A site that mixes charged side chains, greasy patches and exposed backbone poses a problem of matching: a binder must bury nonpolar surface while replacing the hydrogen bonds that polar groups would otherwise make with water. Here the site belonged to the Cys-tRNA(Pro)/Cys-tRNA(Cys) deacylase of Bifidobacteriaceae, and the partner was an 84-residue minibinder.

Target: MGKKKQKAAATPAIAQLEQAGVTFTIHEYEHSNDDTEGYGLEAARKLGYDERQVFKTLMADTGDERVIGVVPVNGHMSLKELAHAAGAKKAEMADPKVAMRESGYVVGGISPLGQRTKHTTVLDESAMEFSEILVSGGKRGLSLGVDPHDLAQVLDAVVAPIGTTKKSY

Starting binder: MSKASPEEKEWLEEYLYQFIKEVEQENDDEPPITDEEYKKIKKKFDSMSLEGGLKFLQKLQDDYKNNPNGSKILKELREYAKKQ

In silico complex, binder last:
């Protein structure tokens, strides 16, 4: 018994997938720092996922709108490519407080799903290399496993090469 | 103080990374942050609580906004990397 085993909590992200009839899995981490590494990458390994399957959700500002980029945790987001994918000339990171307010989530629980307001969303194309990726479930220590094609459809996302491989600074 | 969850560290660190890159683009007077310096900065940043990391980042951002001096910000980060 592996996929879609349990529902830890109702969140707007879970509600959106349920309303869309999308199959997904729920993964919960311990809230304590029992693991000294305590990083998202370590959490992914603890769940048995390749770190390339774990995605973070970031908000940027193009001057005209706030946009969401969904990129692997093992790299960084290219603001230039995000802007291009969103049809803008440039983008900069949204203030973290703005990201939390406009998404309706808190840090560590920002999901691309169930956002308080609708945002243009760009999913990094590397997601499509996998049959399942992990995104935040809308609260701390909660991840959802979802087929990236279903995710892109639910979000009406642009799929584009906005992620970079983490490298030497 | 509560600890950052696993997802929080990568999310928050992205904001730090992007801020440093922005400051370096607007700075000609101070050398760029080195890989070794960045690793030290990230290590200290990741050891903070969520609230601590947000406050640290916000203070740097406010300082830069109020006085757009990339050289000063890079010097602060470099000193941060050296301490403790």
């Amino acid at each position: 018994m592996g996929k879609k085993k349990q529902k830890a909590a109702a969140t707007p992200a879970i509600a959106q997938l349920e309303q869309a009839g999308v199959t997904f899995t729920i993964h919960e981490y311990e809230h304590s720092n029992d693991d000294t590494e305590g990083y998202g990458l370590e959490a992914a390994r603890k769940l048995g996922y390749d770190e390339r399957q774990v995605f973070k959700t970031l908000m940027a500002d193009t001057g005209d709108e706030r946009v969401i980029g969904v990129v692997p945790v093992n790299g960084h987001m290219s603001l230039k490519e995000l802007a291009h994918a969103a049809g803008a000339k440039k983008a900069e990171m949204a203030d973290p407080k703005v990201a939390m307010r406009e998404s309706g989530y808190v840090v560590g629980g920002i999901s691309p799903l169930g956002q308080r307001t609708k945002h243009t969303t760009v999913l990094d194309e590397s997601a499509m290399e996998f049959s399942e990726i992990l995104v935040s479930g809308g609260k701390r220590g909660l991840s959802l496993g979802v087929d990236p094609h279903d995710l892109a459809q639910v979000l009406d996302a642009v799929v584009a090469p906005i992620g970079t491989t983490k490298k030497s600074y | 103080m509560s600890k950052a969850s696993p997802e929080e560290k990568e999310w928050l660190e992205e904001y730090l990374y992007q801020f440093i890159k922005e400051v370096e683009q607007e700075n000609d007077d101070e050398p760029p942050i080195t890989d070794e310096e960045y690793k030290k900065i990230k290590k200290k940043f990741d050891s903070m609580s969520l609230e601590g990391g947000l406050k640290f980042l916000q203070k740097l951002q406010d300082d830069y906004k109020n006085n757009p001096n990339g050289s000063k910000i890079l010097k602060e980060l470099r000193e941060y990397a050296k301490k403790q």

All structures and effects on binding were computed, not measured. Each candidate was built on the best design so far, the incumbent, and compared with it. Mutated residues are always the binder's, and the residues they touch are the target's.

The first candidate combined Glu14→Val, Ile20→His and Leu50→Met. Glu14, on the first helix, had formed a salt bridge with Lys56, lain against Leu58 and hydrogen-bonded to His76 and the Met77 backbone; Ile20 had touched Tyr169, and Leu50 Val107. The predicted change in binding was a large decrease. No reliable pose emerged, perhaps because valine could not replace the carboxylate's polar bonds.

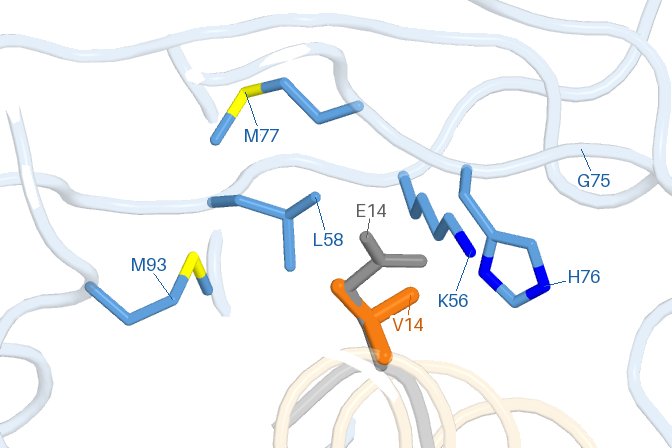
Glu14→Val overlaid on the incumbent's pose, with the old side chain gray, the new orange, and target residues including Lys56 and His76 blue. Throughout, dashed lines are the polar contacts of just the one model drawn; the text goes by what most predictions agree on, which may be fewer bonds.

Lys9→Arg changed a residue grazing Tyr39, while Glu14→Asp shortened the acid facing Lys56. The models suggested a probably neutral change. In a shifted pose, Arg9 brushed Asp35 and Thr36, and Asp14 lost the Met77 bond but held Lys56 and His76, suggesting that a shorter carboxylate could serve.

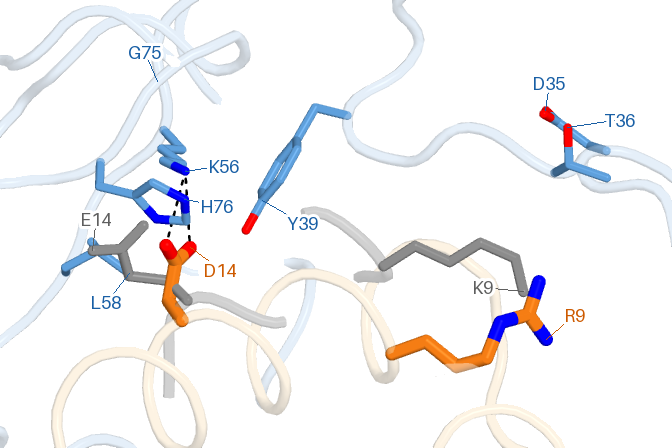
Glu14→Asp and Lys9→Arg with target Asp35, Lys56 and His76.

Glu14→Arg reversed that charge, alongside Tyr17→Phe and, on the second helix, Tyr38→Asp. Both tyrosines had touched Tyr169, and Tyr17 also His76. Relative to the incumbent, predicted affinity was sharply lowered. The binder found no dependable placement, plausibly in part because arginine would repel Lys56.

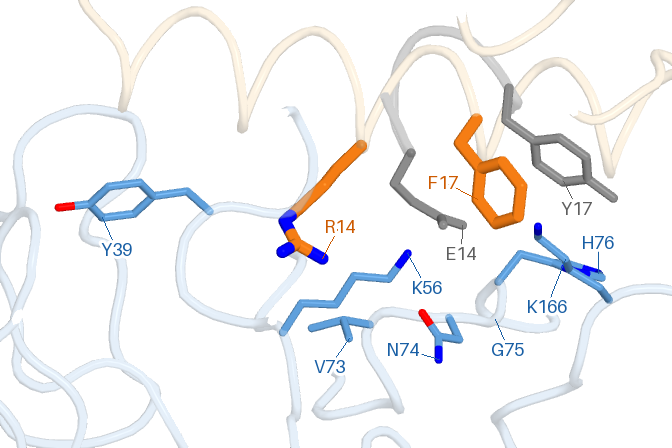
Glu14→Arg and Tyr17→Phe with target Lys56, Val73 and His76.

Lys3→Ala altered a loop residue whose backbone bonded to Arg140, and Tyr15→Asn removed a ring resting on Met93 and Pro96. With both in place, predicted binding fell. Ala3 made no lasting contact and Asn15 only skimmed Met93 and Ala94, so either the lost bond or reduced burial may have mattered.

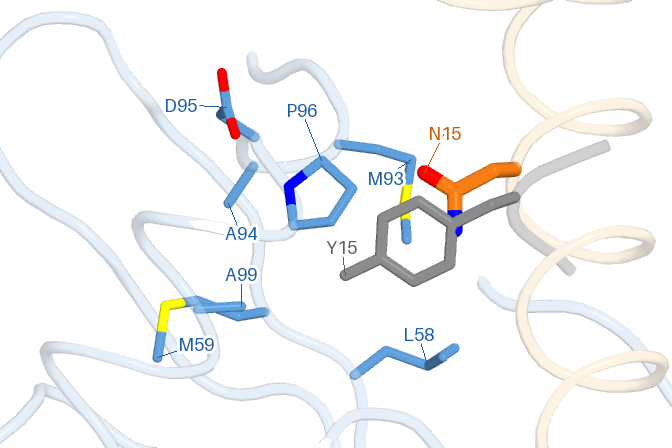
Tyr15→Asn with target Met93, Ala94 and Pro96.

Glu14→Ala removed the partner of Lys56, while Gln18→Arg replaced an amide bonded to the Met77 backbone beside Leu79 and Met93. The pair strongly disfavored modelled binding. No credible complex formed, again consistent with a need for the acid, although Arg18 could have contributed.

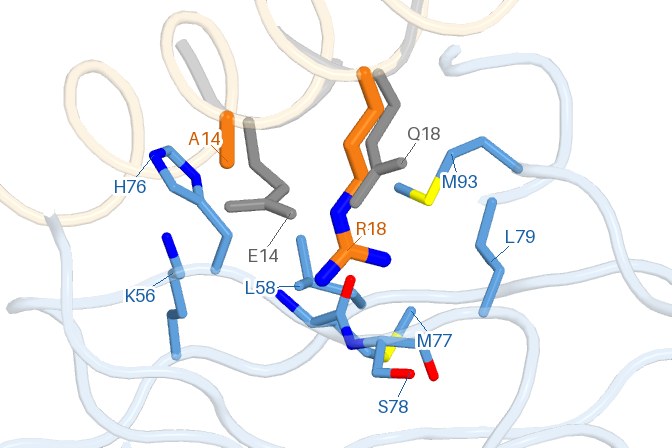
Glu14→Ala and Gln18→Arg overlaid on the incumbent's pose, with target Lys56, Met77 and Leu79.

On the third helix, Leu50→Trp and Leu54→Val changed two residues touching Val107, the latter also Pro96. The computed change in binding was negligible. The pose shifted, and Trp50 reached both target residues as Val54 withdrew, so one hydrophobic contact may have replaced another.

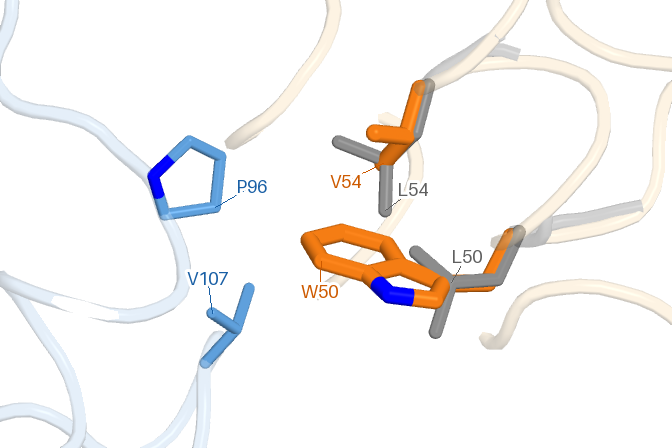
Leu50→Trp and Leu54→Val by target Pro96 and Val107, with the old binder overlaid on the new pose.

Glu13→Ala removed a salt bridge to Lys166, and Gln18→Asn shortened the amide facing Met77. By prediction, this was probably neutral. The binder shifted and Ala13 merely grazed His76, but Asn18 bonded to the backbones of Met77 and Leu79, apparently preserving the amide's role.

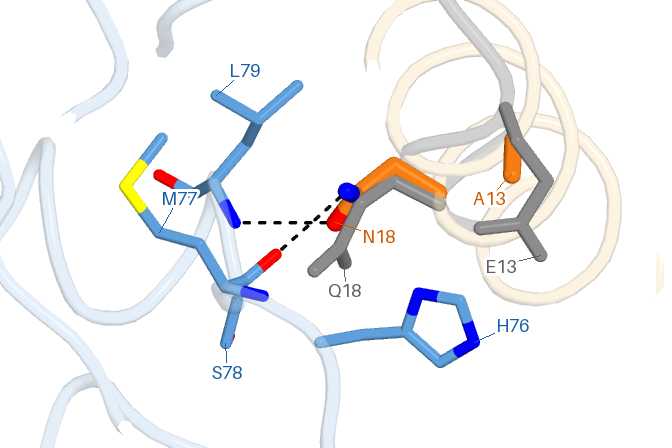
Gln18→Asn and Glu13→Ala by target His76, Met77 and Leu79, with the old binder overlaid on the new pose.

Glu10→Gln neutralized an acid touching Val73 and paired with Lys166, while Glu14→Phe replaced the one paired with Lys56. Expected affinity dropped far below the incumbent's. No trustworthy pose remained, possibly because a phenyl ring could not sustain the polar network.

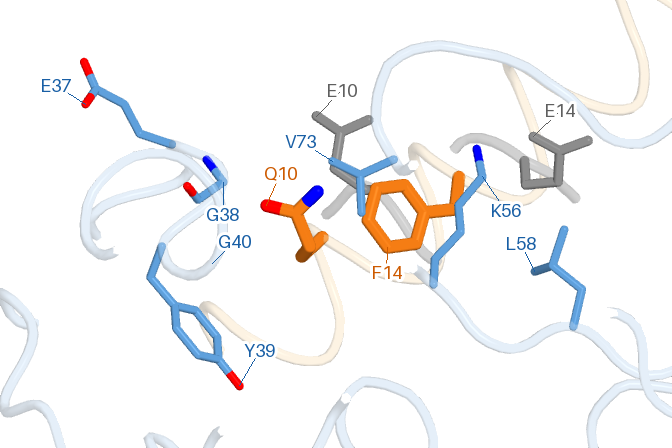
Glu14→Phe and Glu10→Gln with target Tyr39, Lys56 and Val73.

Ser5→Val came with Lys9→Arg. The loop serine had brushed Gly108, Arg140 and Gly141, and the lysine Tyr39. With these mutations, predicted binding rose, and the candidate became the incumbent. Val5 settled against Gly38 and binder Glu8 gained a bond to the Gly141 backbone, while Arg9 had no stable partner. Added burial by valine was a plausible cause, though not an isolated one.

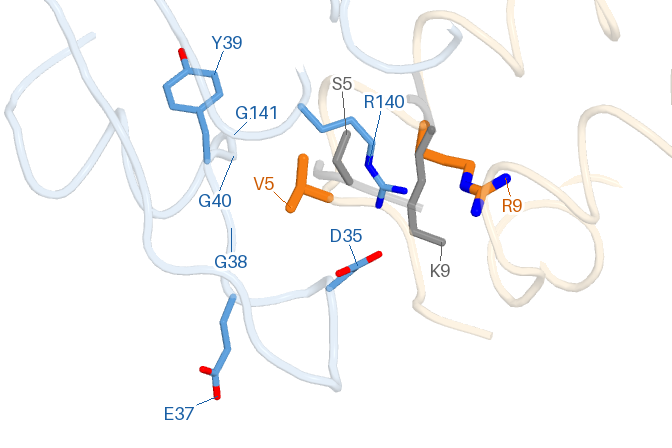
Ser5→Val and Lys9→Arg with target Gly38, Tyr39 and Arg140.

Next came Glu7→Leu, Tyr15→Met and Glu24→Met, all on the first helix. Glu7 had touched target Val54, and Glu24 had grazed Tyr169; Tyr15 had covered Leu58, Met93 and Pro96 and bonded to the Met59 backbone. The set disfavored predicted binding. In a shifted pose, Leu7 and Met15 met Pro96, and Met24 met Tyr169. As with asparagine, losing the ring's broad contact may have hurt.

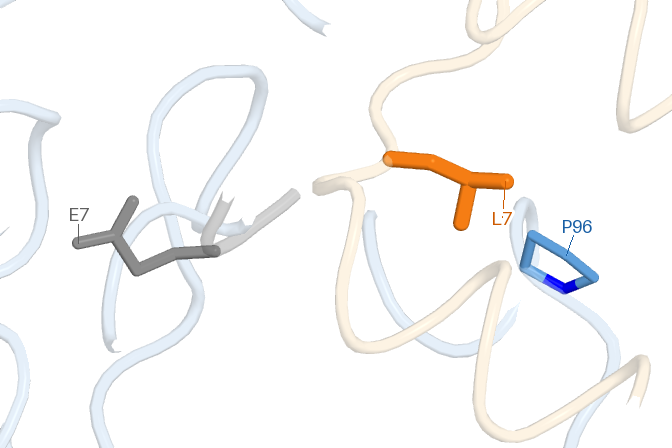
Glu7→Leu by target Pro96, with the old binder overlaid on the new pose.

Trp11→Tyr was paired with Ile33→Leu. The indole had bonded to the Thr57 backbone amid Leu58, Pro96, Val107 and Ile110, and the loop isoleucine had touched Tyr169. The computed change in binding was an increase, and both mutations were kept. The pose shifted and Leu33 disengaged. Tyr11 lay among Leu58, Met93, Pro96, Ala99 and Ile110 and bonded to the backbones of Met59 and Ala94, suggesting that a phenol suited this greasy pocket with its polar edges.

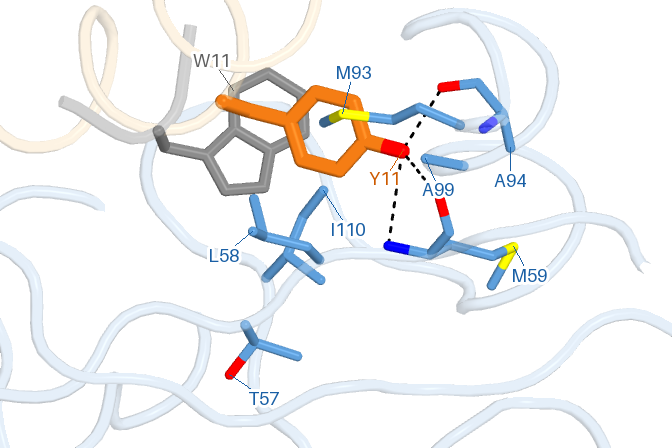
Trp11→Tyr with target Leu58, Met59, Ala94 and Ile110.

Glu8→Gln, Leu12→Tyr and Leu54→Ala followed. Glu8 had formed a salt bridge with Arg140; both leucines had touched Pro96, and Leu12 also Val107. The models indicated a probably worse binder. Tyr12 retained its neighbors, but Gln8 merely leaned on Arg140 and Ala54 lost contact, so weaker charge pairing or packing could have been responsible.

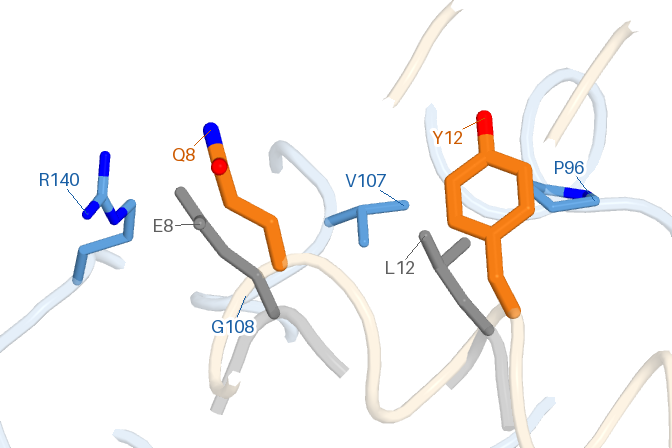
Glu8→Gln and Leu12→Tyr with target Pro96, Val107 and Arg140.

Glu8→Gln recurred with Glu14→Arg and Leu54→Phe, altering partners of Arg140, Lys56 and Pro96, respectively. Against the incumbent, predicted affinity was greatly lowered. The complex could not be placed reliably, perhaps because two salt bridges were removed at once.

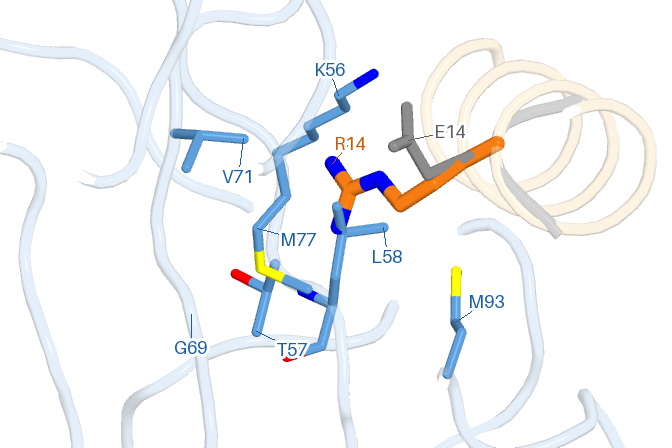
Glu14→Arg overlaid on the incumbent's pose, with target Lys56, Leu58 and Met77.

Glu10→Asp shortened a residue touching Lys56 and Val73, while Lys21→Val and Gly53→Ile changed positions without lasting contacts. With all three in place, predicted binding rose, giving a new incumbent. Asp10 stayed against Lys56, Val21 met Lys167 and Tyr169, and binder Tyr17 bonded to the Lys167 backbone. A closer fit to the target's tail may have helped; the contacts offered no role for Ile53.

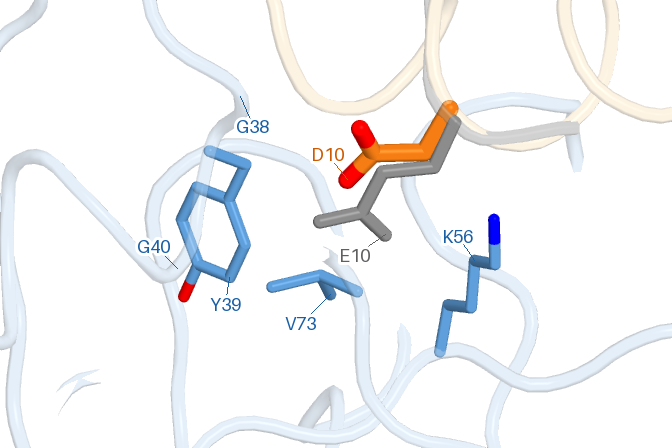
Glu10→Asp with target Tyr39, Lys56 and Val73.

Another candidate carried Glu7→Leu, Tyr17→Arg and Leu33→Met. Glu7 by now bonded to His31 and the Gly141 backbone, while Tyr17 and the Leu33 backbone bonded to Lys167. The combination strongly disfavored computed binding. The pose shifted, leaving Leu7 on Lys56, Arg17 bonded to His76, and Met33 on Tyr169. Leucine's inability to replace the glutamate's hydrogen bonds was one likely cost.

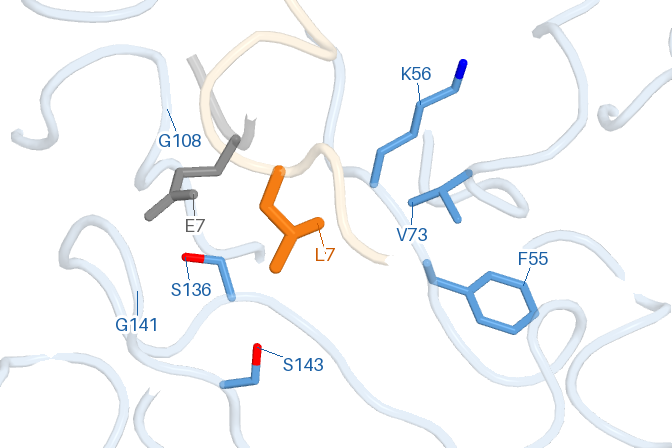
Glu7→Leu with target Lys56, Gly108 and Gly141.

Glu8→Ser, Asp10→Asn and Tyr11→Ile replaced the acids beside Arg140 and Lys56 and the ring in the Leu58 pocket. The predicted effect on binding was a large decrease. Ser8 bonded to Arg140 and the Val107 backbone, and Asn10 to the Tyr39 backbone, but Ile11 reached only Leu58 and Val107. The new bonds apparently could not offset an emptier pocket and a lost salt bridge.

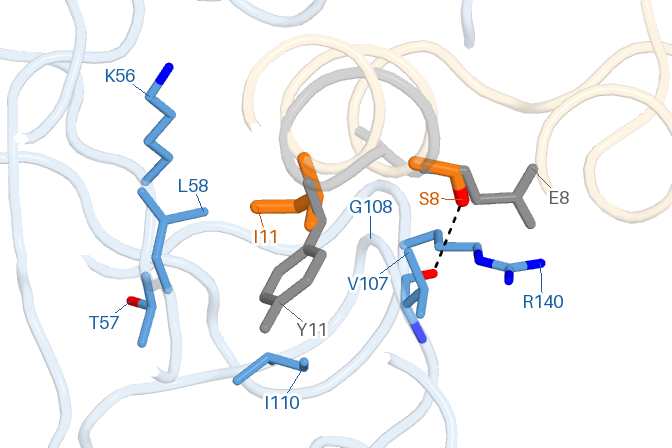
Tyr11→Ile and Glu8→Ser with target Leu58, Val107 and Arg140.

Glu7→Gln, Asp10→Gln and Glu14→Trp removed the acid bonded to His31 and the two beside Lys56. By prediction, this was probably a far worse binder. In a shifted pose, Gln7 lost its hydrogen bonds, Gln10 moved to Gly38 and Tyr39, and Trp14 lay against Lys56, Leu58 and Val73. Bulk seemed a poor substitute for charge pairing.

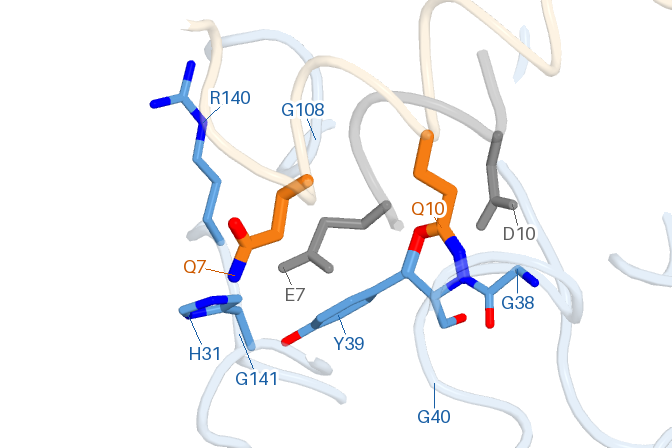
Glu7→Gln and Asp10→Gln with target His31, Tyr39 and Arg140.

The best design therefore carried Ser5→Val, Lys9→Arg, Glu10→Asp, Trp11→Tyr, Lys21→Val, Ile33→Leu and Gly53→Ile. It was predicted to bind far better than the starting binder, with a confidently modelled interface.

Final binder: MSKAVPEERDYLEEYLYQFIVEVEQENDDEPPLTDEEYKKIKKKFDSMSLEGILKFLQKLQDDYKNNPNGSKILKELREYAKKQ

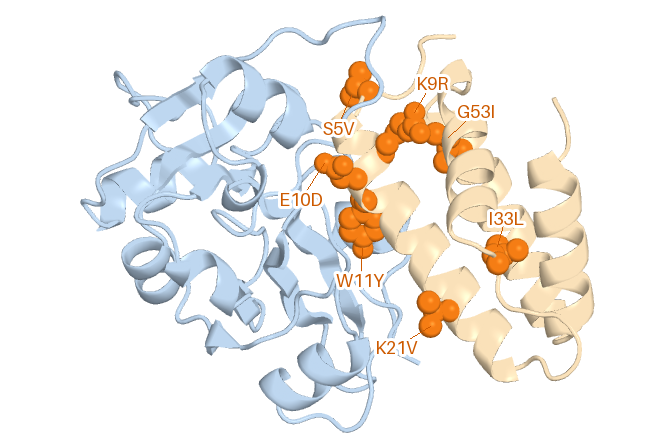
The final complex, with the target pale blue, the binder pale orange and the mutated side chains as orange spheres.

The predictions favored an interface carried by the binder's first helix. Its clearest feature was a carboxylate at position 14, facing target Lys56 and His76: aspartate was tolerated, whereas every candidate lacking the acid fared far worse. They also favored glutamates at 7 and 8 for target His31 and Arg140, hydrogen-bonding aromatic rings at 11 and 15 around target Met93 and Pro96, and an amide at 18 for the Met77 backbone. Small hydrophobic residues at 5 and 21 accompanied gains at the edges. Because mutations always came in groups, these assignments remained inferences. On that evidence, the changes to avoid were neutralizing or reversing the acid at 14, removing those at 7 and 8, and trading the central rings for smaller, nonaromatic side chains.